Side-chain changes in a nanobody against a Gemmiger winged helix-turn-helix protein

The target is a winged helix-turn-helix domain-containing protein from Gemmiger.

Target sequence: MTTTEYQLFITLLDHSGHICSRNFLLASAWHITVPIQTRTVDVHIAKLRKKLDLGPDDLKTVMGRGYALSG

Starting nanobody, numbered sequentially along the chain: QVQLVESGGGLVQAGGSLRLSCAASGALSSLSLMTWFRQAPGKEREFVAAVLTKIPVTTYLPSVKGRFTISRDNAKNTVYLQMSSLKPEDTAVYYCGGRRVGIRFKSGYYDYWGQGTQVTVSS

Predicted starting complex, target first:
């Protein structure tokens, strides 16, 4: 598990039950504070789901809003 | 099949410490998440602390953060809850729960339960 994957997961865990936007996750785990168009967050979410065996009910995609780790 | 047995509860004065143990009959690696819950009389079962089994990540109920520490010892197949700076409001039956797949913190999502151990904190 990479440092970035770990930081992404900890961010989701600290906000479990709440939707984290892609921009928020970029700022928190990648320290990118300007809005950018990227699939980096999406790719890392897929890696987390696989490495931690998380289903769609555990780590949710909220269409148009971002991602949430269920609480 | 996993069986969980809690131990280490008791009567302690406010400000005191206790260490709870949750011994598992099967390998902890077969579970995704180990969690301590507590239930005071007349209240719902409340999440206290969880530890993931695949990576060393823990999470805590905010009111116990800094006072309680969850840990696991895979060689002894045991999860611990070290409680310090105990308060009368920590009085409850403490339960160890195990979840086979995925990560959830609500008690309804757990596959295995121990029978509980009573913790009583006197003022």
């Amino acid at each position: 598990m990479t440092t970035t994957e770990y930081q992404l997961f900890i961010t989701l865990l600290d906000h479990s039950g709440h939707i984290c936007s892609r921009n928020f996750l970029l700022a928190s785990a990648w320290h990118i504070t300007v809005p950018i168009q990227t699939r980096t967050v999406d790719v890392h979410i897929a890696k987390l789901r696989k490495k931690l065996d998380l289903g769609p009910d555990d780590l949710k995609t909220v269409m148009g809003r971002g991602y949430a780790l269920s609480g | 099949q996993v069986q969980l047995v809690e131990s280490g509860g008791g009567l302690v004065q406010a400000g005191g410490s206790l260490r709870l143990s949750c011994a598992a009959s099967g390998a902890l690696s077969s579970l995704s998440l180990m969690t301590w819950f507590r239930q005071a009389p007349g209240k719902e079962r409340e999440f206290v602390a969880a530890v993931l089994t695949k990576i060393p990540v823990t999470t805590y109920l905010p009111s116990v953060k800094g006072r309680f520490t969850i840990s696991r010892d895979n060689a002894k197949n045991t999860v611990y809850l070290q409680m310090s700076s105990l308060k009368p409001e920590d009085t409850a039956v403490y339960y160890c729960g195990g979840r086979r797949v995925g990560i959830r913190f609500k008690s309804g999502y757990y596959d295995y339960w121990g029978q509980g151990t009573q913790v009583t904190v006197s003022s």

Every effect on binding described here, like every structure, comes from computation rather than experiment.

What happens when the binder changes isoleucine 55 to glutamine and glycine 102 to arginine? Ile55, in CDR2, rests against target Met1, Phe9 and Leu52, while Gly102, in CDR3, grazes target Asp53, Leu54 and Asp58. Predicted affinity falls sharply, so the starting design remains the template, the best design so far. The mutant has no reliable modelled position on the target. A polar amide probably suits the hydrophobic patch poorly, though the bulky arginine could also be responsible.

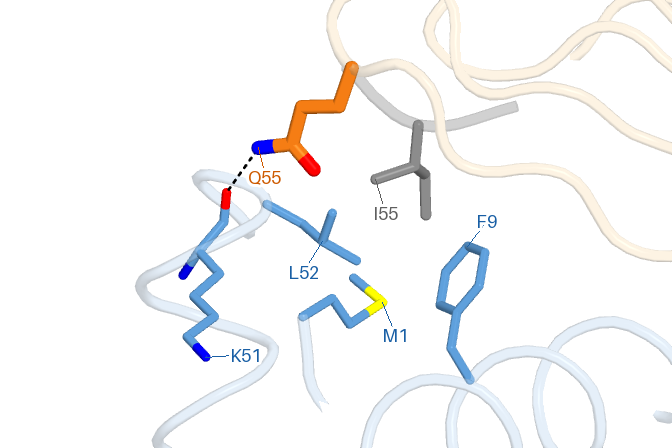
Isoleucine 55 to glutamine, with the old side chain gray, the new one orange, and target Met1, Phe9, Lys51 and Leu52 blue. In every panel, a dashed line is a polar contact in that particular model; the text goes by what most predictions agree on, which may be fewer bonds.

What does valine 57 to alanine do? The binder's Val57, in CDR2, lies against target Tyr6, Phe9 and Ile10. The change is computed to be favorable, and this mutant becomes the template. Ala57 keeps only the Phe9 contact, but the neighboring binder Pro56 now leans on target Tyr6 and hydrogen bonds to it through the backbone. The smaller side chain may let the loop settle closer.

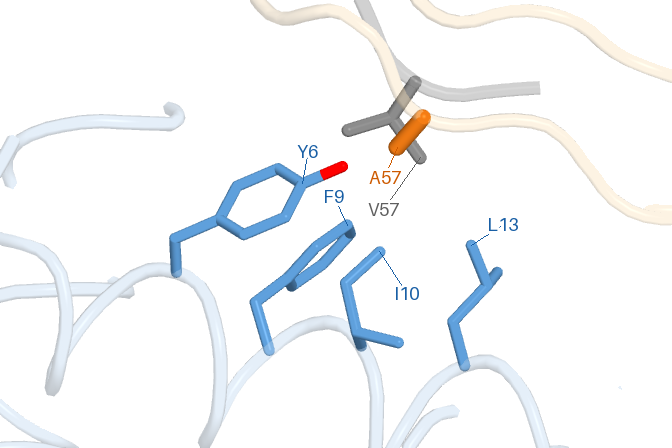
Valine 57 to alanine, beside target Tyr6, Phe9, Ile10 and Leu13.

How does phenylalanine 105 to tyrosine fare? This CDR3 ring touches target Leu13, Ser16 and Gly71. Predicted affinity falls steeply, and the template keeps phenylalanine. No dependable complex emerges. Tyrosine adds only a hydroxyl, which suggests that the tip of the ring has no room for it, or no partner to replace the water it would shed.

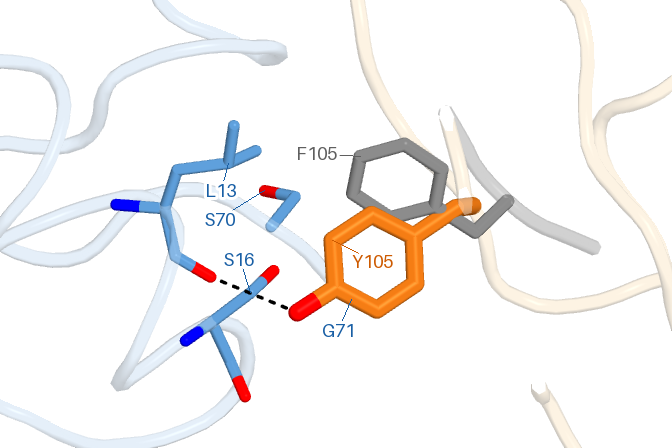
Phenylalanine 105 to tyrosine, with target Leu13, Ser16, Ser70 and Gly71.

What follows from arginine 99 to lysine together with lysine 106 to valine? In CDR3, Arg99 forms a salt bridge with target Asp58, and Lys106 just brushes target Gly71. Predicted affinity rises, and both changes enter the template. Lys99 makes no consistent contact with the target, while Val106 still only brushes Gly71. These contacts do not explain the gain, and neither change can be credited alone, but the salt bridge from position 99 appears dispensable.

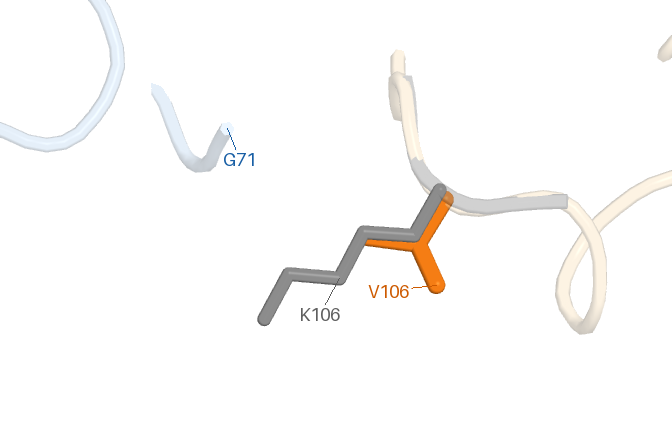
Lysine 106 to valine, near target Gly71.

What if glycine 102 to isoleucine is paired with isoleucine 103 to lysine? The binder's Gly102 skims target Asp53, Leu54 and Asp58. Its Ile103 nestles against target Phe9 and Leu54 and makes a backbone hydrogen bond to Asp58. The pair is computed to be strongly unfavorable and is dropped. The mutant's placement is uncertain. Lysine may bring a charge into a hydrophobic site, or a branched residue may crowd the space that glycine left open.

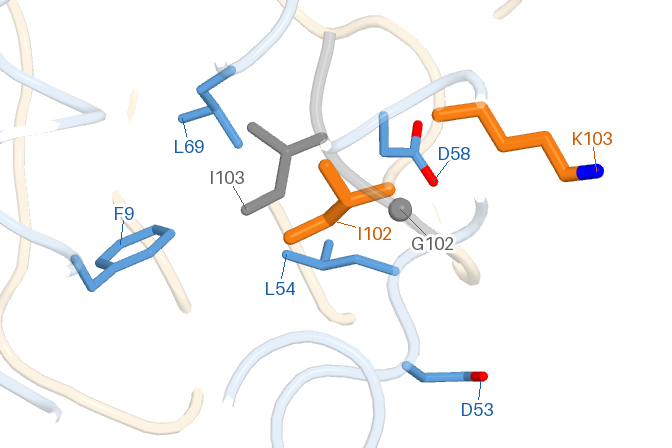
Glycine 102 to isoleucine and isoleucine 103 to lysine, laid onto the template's pose by target Phe9, Asp53, Leu54 and Asp58.

How does the binder respond to valine 101 to alanine plus phenylalanine 105 to tryptophan? Its Val101 scarcely reaches target Asp53, whereas Phe105 sits against target Leu13, Ser16 and Gly71. There is a large fall in predicted affinity, and the template stands. No new contacts can be trusted. An oversized ring would fit with the tyrosine result, although the alanine's part is unknown.

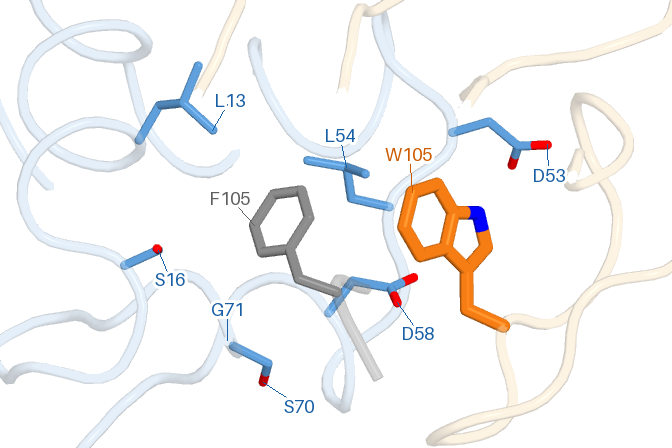
Phenylalanine 105 to tryptophan, overlaid on the template's pose near target Leu13, Ser16, Ser70 and Gly71.

What comes of glycine 102 to arginine with isoleucine 103 to asparagine? The glycine lies at the edge of target Asp53, Leu54 and Asp58, and the isoleucine side chain meets target Phe9 and Leu54. Predicted affinity falls far below the template's, and neither change is kept. The complex is poorly defined, despite nearby aspartates that might attract an arginine. Losing hydrophobic contact or glycine's backbone freedom could each account for this.

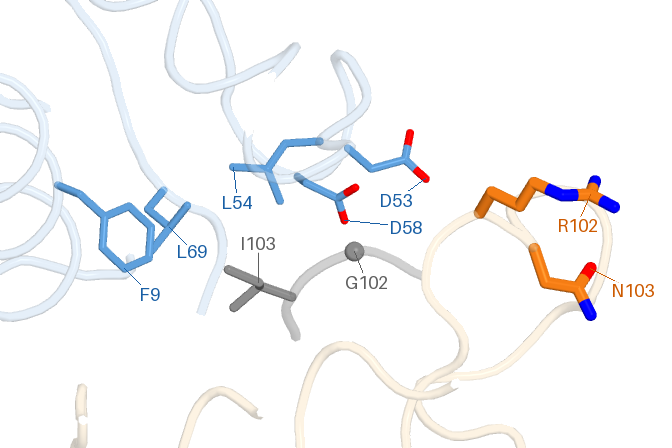
Glycine 102 to arginine and isoleucine 103 to asparagine, placed on the template's pose with target Phe9, Asp53, Leu54 and Asp58.

What is the effect of threonine 59 to isoleucine and isoleucine 103 to leucine? Thr59 in CDR2 contacts target Leu13, and Ile103 in CDR3 contacts target Phe9, Leu54 and Asp58. Together the changes are computed to be highly unfavorable, leaving the template as it is. The mutant finds no convincing fit. Both new side chains are hydrophobic, so shape or the threonine hydroxyl may matter more than greasiness alone.

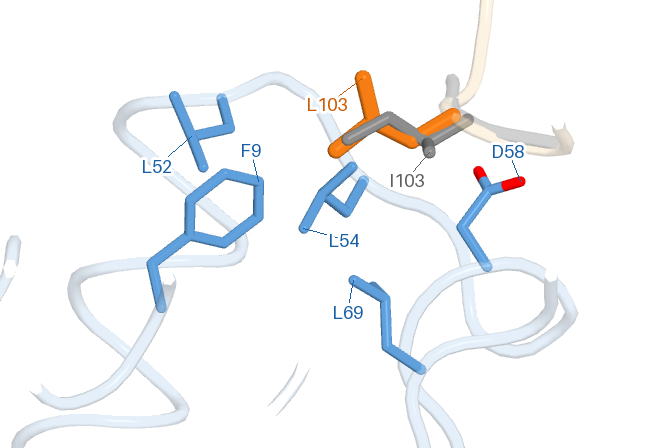
Isoleucine 103 to leucine, among target Phe9, Leu52, Leu54, Asp58 and Leu69.

Where do alanine 57 to threonine and arginine 104 to tryptophan lead? The binder's Ala57 touches target Phe9. Its Arg104 forms a salt bridge with target Asp58, hydrogen bonds to the backbone of Asp57, and lies along Asp57 and Ser70. Predicted affinity falls heavily, and the pair is discarded. The binding geometry is unresolved. Tryptophan cannot replace the charge pairing, and threonine restores a valine-like branch at 57, so either could contribute.

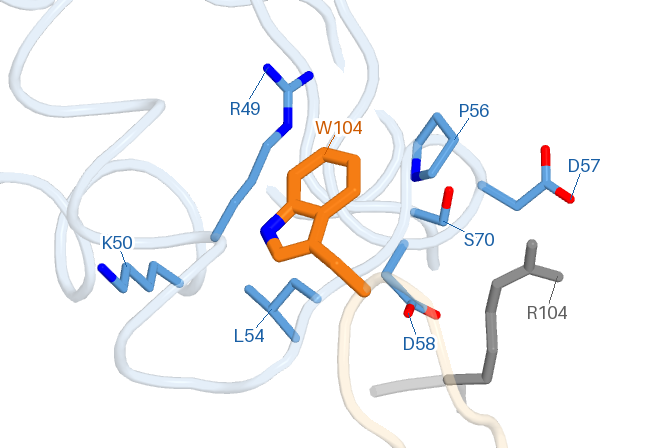
Arginine 104 to tryptophan, superimposed on the template's pose near target Asp57, Asp58 and Ser70.

What about isoleucine 103 to glutamine alongside valine 106 to aspartate? The isoleucine presses on target Phe9 and Leu54, while the valine has only a glancing contact with target Gly71. This mutant is computed to be very unfavorable and is set aside. It cannot be placed with confidence. Glutamine may be too polar for the hydrophobic site, and aspartate may be unwelcome on a loop that faces acidic target residues.

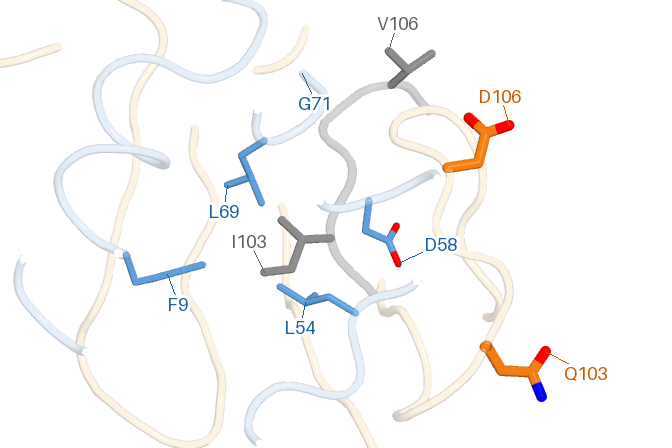
Isoleucine 103 to glutamine and valine 106 to aspartate, laid onto the template's pose with target Phe9, Leu54, Asp58 and Gly71.

What does arginine 104 to isoleucine do on its own? The binder's arginine engages target Asp57, Asp58 and Ser70. A steep fall in predicted affinity follows, so Arg104 stays. No clear arrangement on the target is found. Isoleucine's side chain offers neither a charge nor a hydrogen bond donor, the likely needs of this acidic loop.

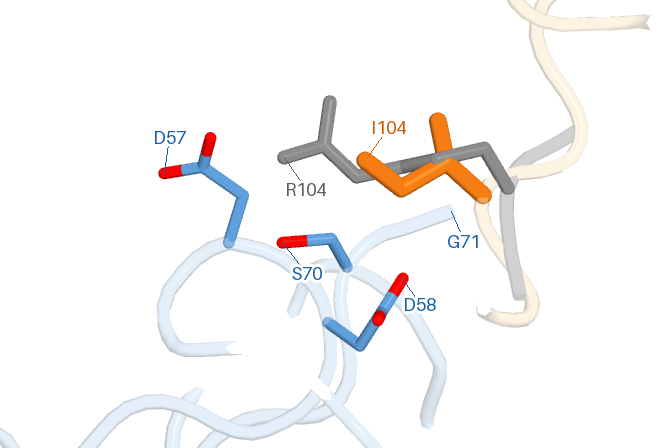
Arginine 104 to isoleucine, beside target Asp57, Asp58, Ser70 and Gly71.

And arginine 104 to serine? The same contacts with target Asp57, Asp58 and Ser70 are involved. The change is computed to be strongly unfavorable, and the template is unaltered. Again the complex is uncertain. Serine is polar but short and neutral, so the site appears to need arginine's reach, its charge, or both.

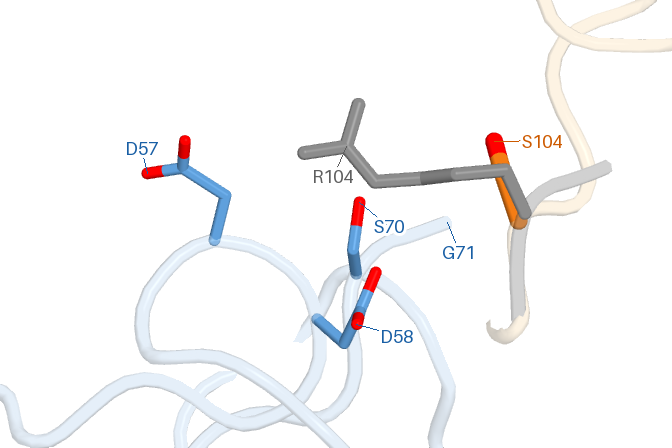
Arginine 104 to serine, with target Asp57, Asp58, Ser70 and Gly71.

How does threonine 59 to methionine compare with the template? The binder's Thr59 sits against target Leu13. Predicted affinity falls by a wide margin, and threonine is retained. The methionine's contacts cannot be assigned. As with the earlier mutant carrying isoleucine here, a larger nonpolar residue replaces a compact one with a hydroxyl, and either the size or the lost polarity may be the cause.

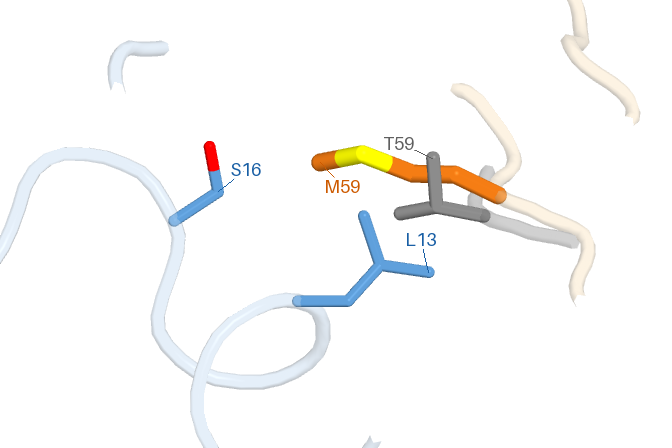
Threonine 59 to methionine, near target Leu13 and Ser16.

What results from isoleucine 55 to threonine with phenylalanine 105 to asparagine? The isoleucine covers target Met1, Phe9 and Leu52, and the phenylalanine meets target Leu13, Ser16 and Gly71. The combination is computed to be very unfavorable and goes no further. No credible binding mode appears. Both loops trade a hydrophobic side chain for a smaller polar one, probably burying less nonpolar surface.

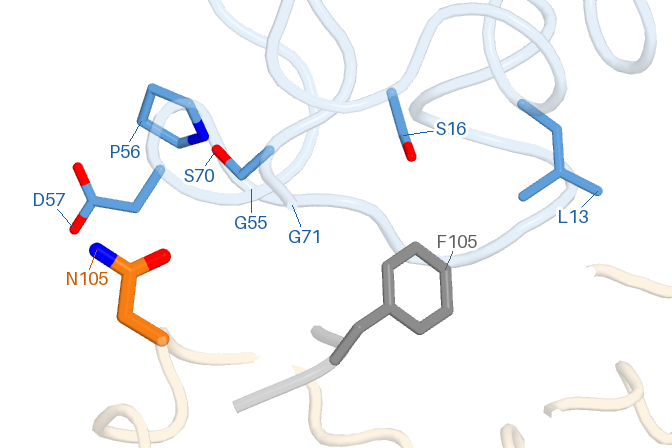
Phenylalanine 105 to asparagine, overlaid on the template's pose by target Leu13, Ser16, Ser70 and Gly71.

What happens with isoleucine 55 to leucine alone? The binder's Ile55 fits against target Met1, Phe9 and Leu52. Predicted affinity falls sharply, and the template keeps isoleucine. The mutant's orientation is unreliable. Since the two residues match in size and are similarly hydrophobic, isoleucine's branch next to the backbone probably matters, either for the fit or for the loop's shape.

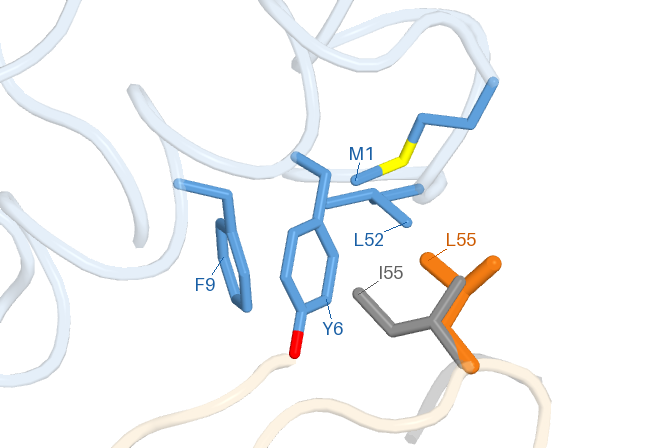
Isoleucine 55 to leucine, facing target Met1, Tyr6, Phe9 and Leu52.

How do isoleucine 55 to tyrosine and arginine 104 to isoleucine fare together? The original residues contact target Met1, Phe9 and Leu52, and target Asp57, Asp58 and Ser70, respectively. The pair is computed to be highly unfavorable and is not adopted. No settled complex is modelled. The change at 104 already causes a large predicted loss alone, so little can be learned about the tyrosine.

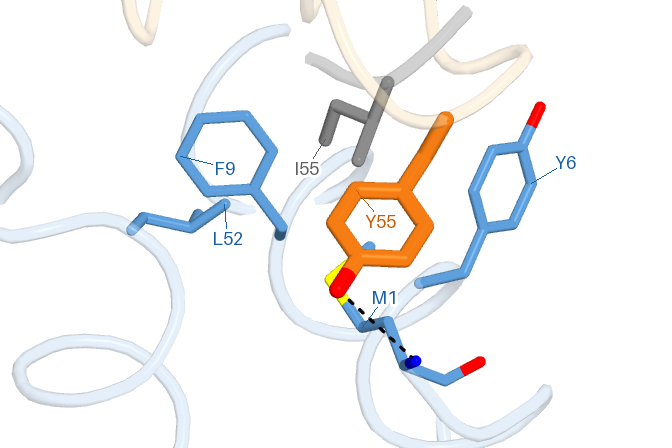
Isoleucine 55 to tyrosine, with target Met1, Tyr6, Phe9 and Leu52.

What if arginine 104 to threonine accompanies phenylalanine 105 to isoleucine? The arginine reaches target Asp57, Asp58 and Ser70, and its neighbor rests on target Leu13, Ser16 and Gly71. Predicted affinity falls greatly, and the template holds. The new contacts are indeterminate. Removing the salt bridge and the flat aromatic ring plausibly weakens adjacent anchors, though their shares cannot be separated.

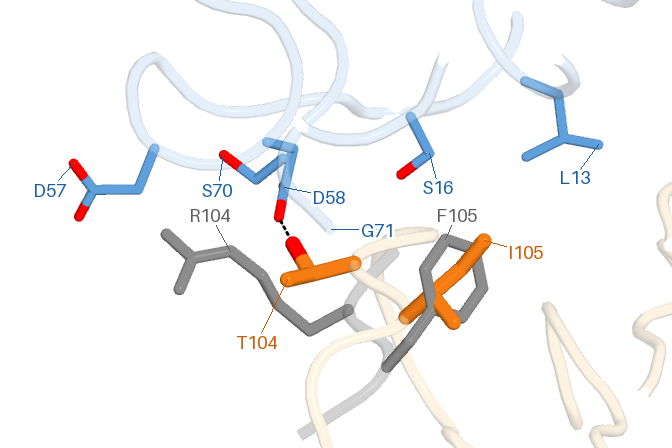
Arginine 104 to threonine and phenylalanine 105 to isoleucine, near target Leu13, Ser16, Asp57 and Asp58.

The best design overall carries valine 57 to alanine, arginine 99 to lysine and lysine 106 to valine. Its predicted affinity is far above the starting nanobody's, and its interface is modelled with confidence.

Final sequence: QVQLVESGGGLVQAGGSLRLSCAASGALSSLSLMTWFRQAPGKEREFVAAVLTKIPATTYLPSVKGRFTISRDNAKNTVYLQMSSLKPEDTAVYYCGGKRVGIRFVSGYYDYWGQGTQVTVSS

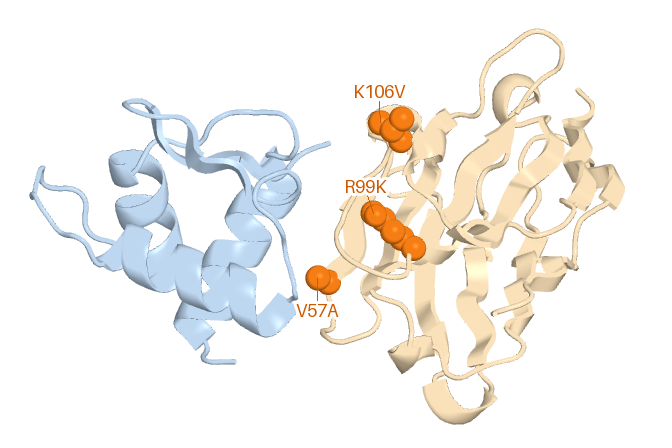
The whole final complex, with the target pale blue, the binder pale orange, and side chains that differ from the start as orange spheres.

What does this target want from a binder? The predictions favor closely fitted hydrophobic contact around target Phe9 and Leu13, beside a positive charge at target Asp58. In the binder's CDR2, that means Leu52 and a branched Ile55 on target Phe9, a small Ala57, Pro56 against target Tyr6, and a compact Thr59 on target Leu13. In CDR3, they favor hydrophobic Ile103 against target Phe9 and Leu54, the long, charged Arg104 at target Asp57 and Asp58, and the plain ring of Phe105 on target Leu13. Lys99 and Val106 are favored as a pair, although they hardly meet the target.

The predictions argue against neutral replacements for the binder's Arg104, a long side chain at 59, and even close substitutes such as leucine at 55 or tyrosine at 105. They also lean toward keeping Gly102 and Ile103, with less certainty, because neither is ever changed alone.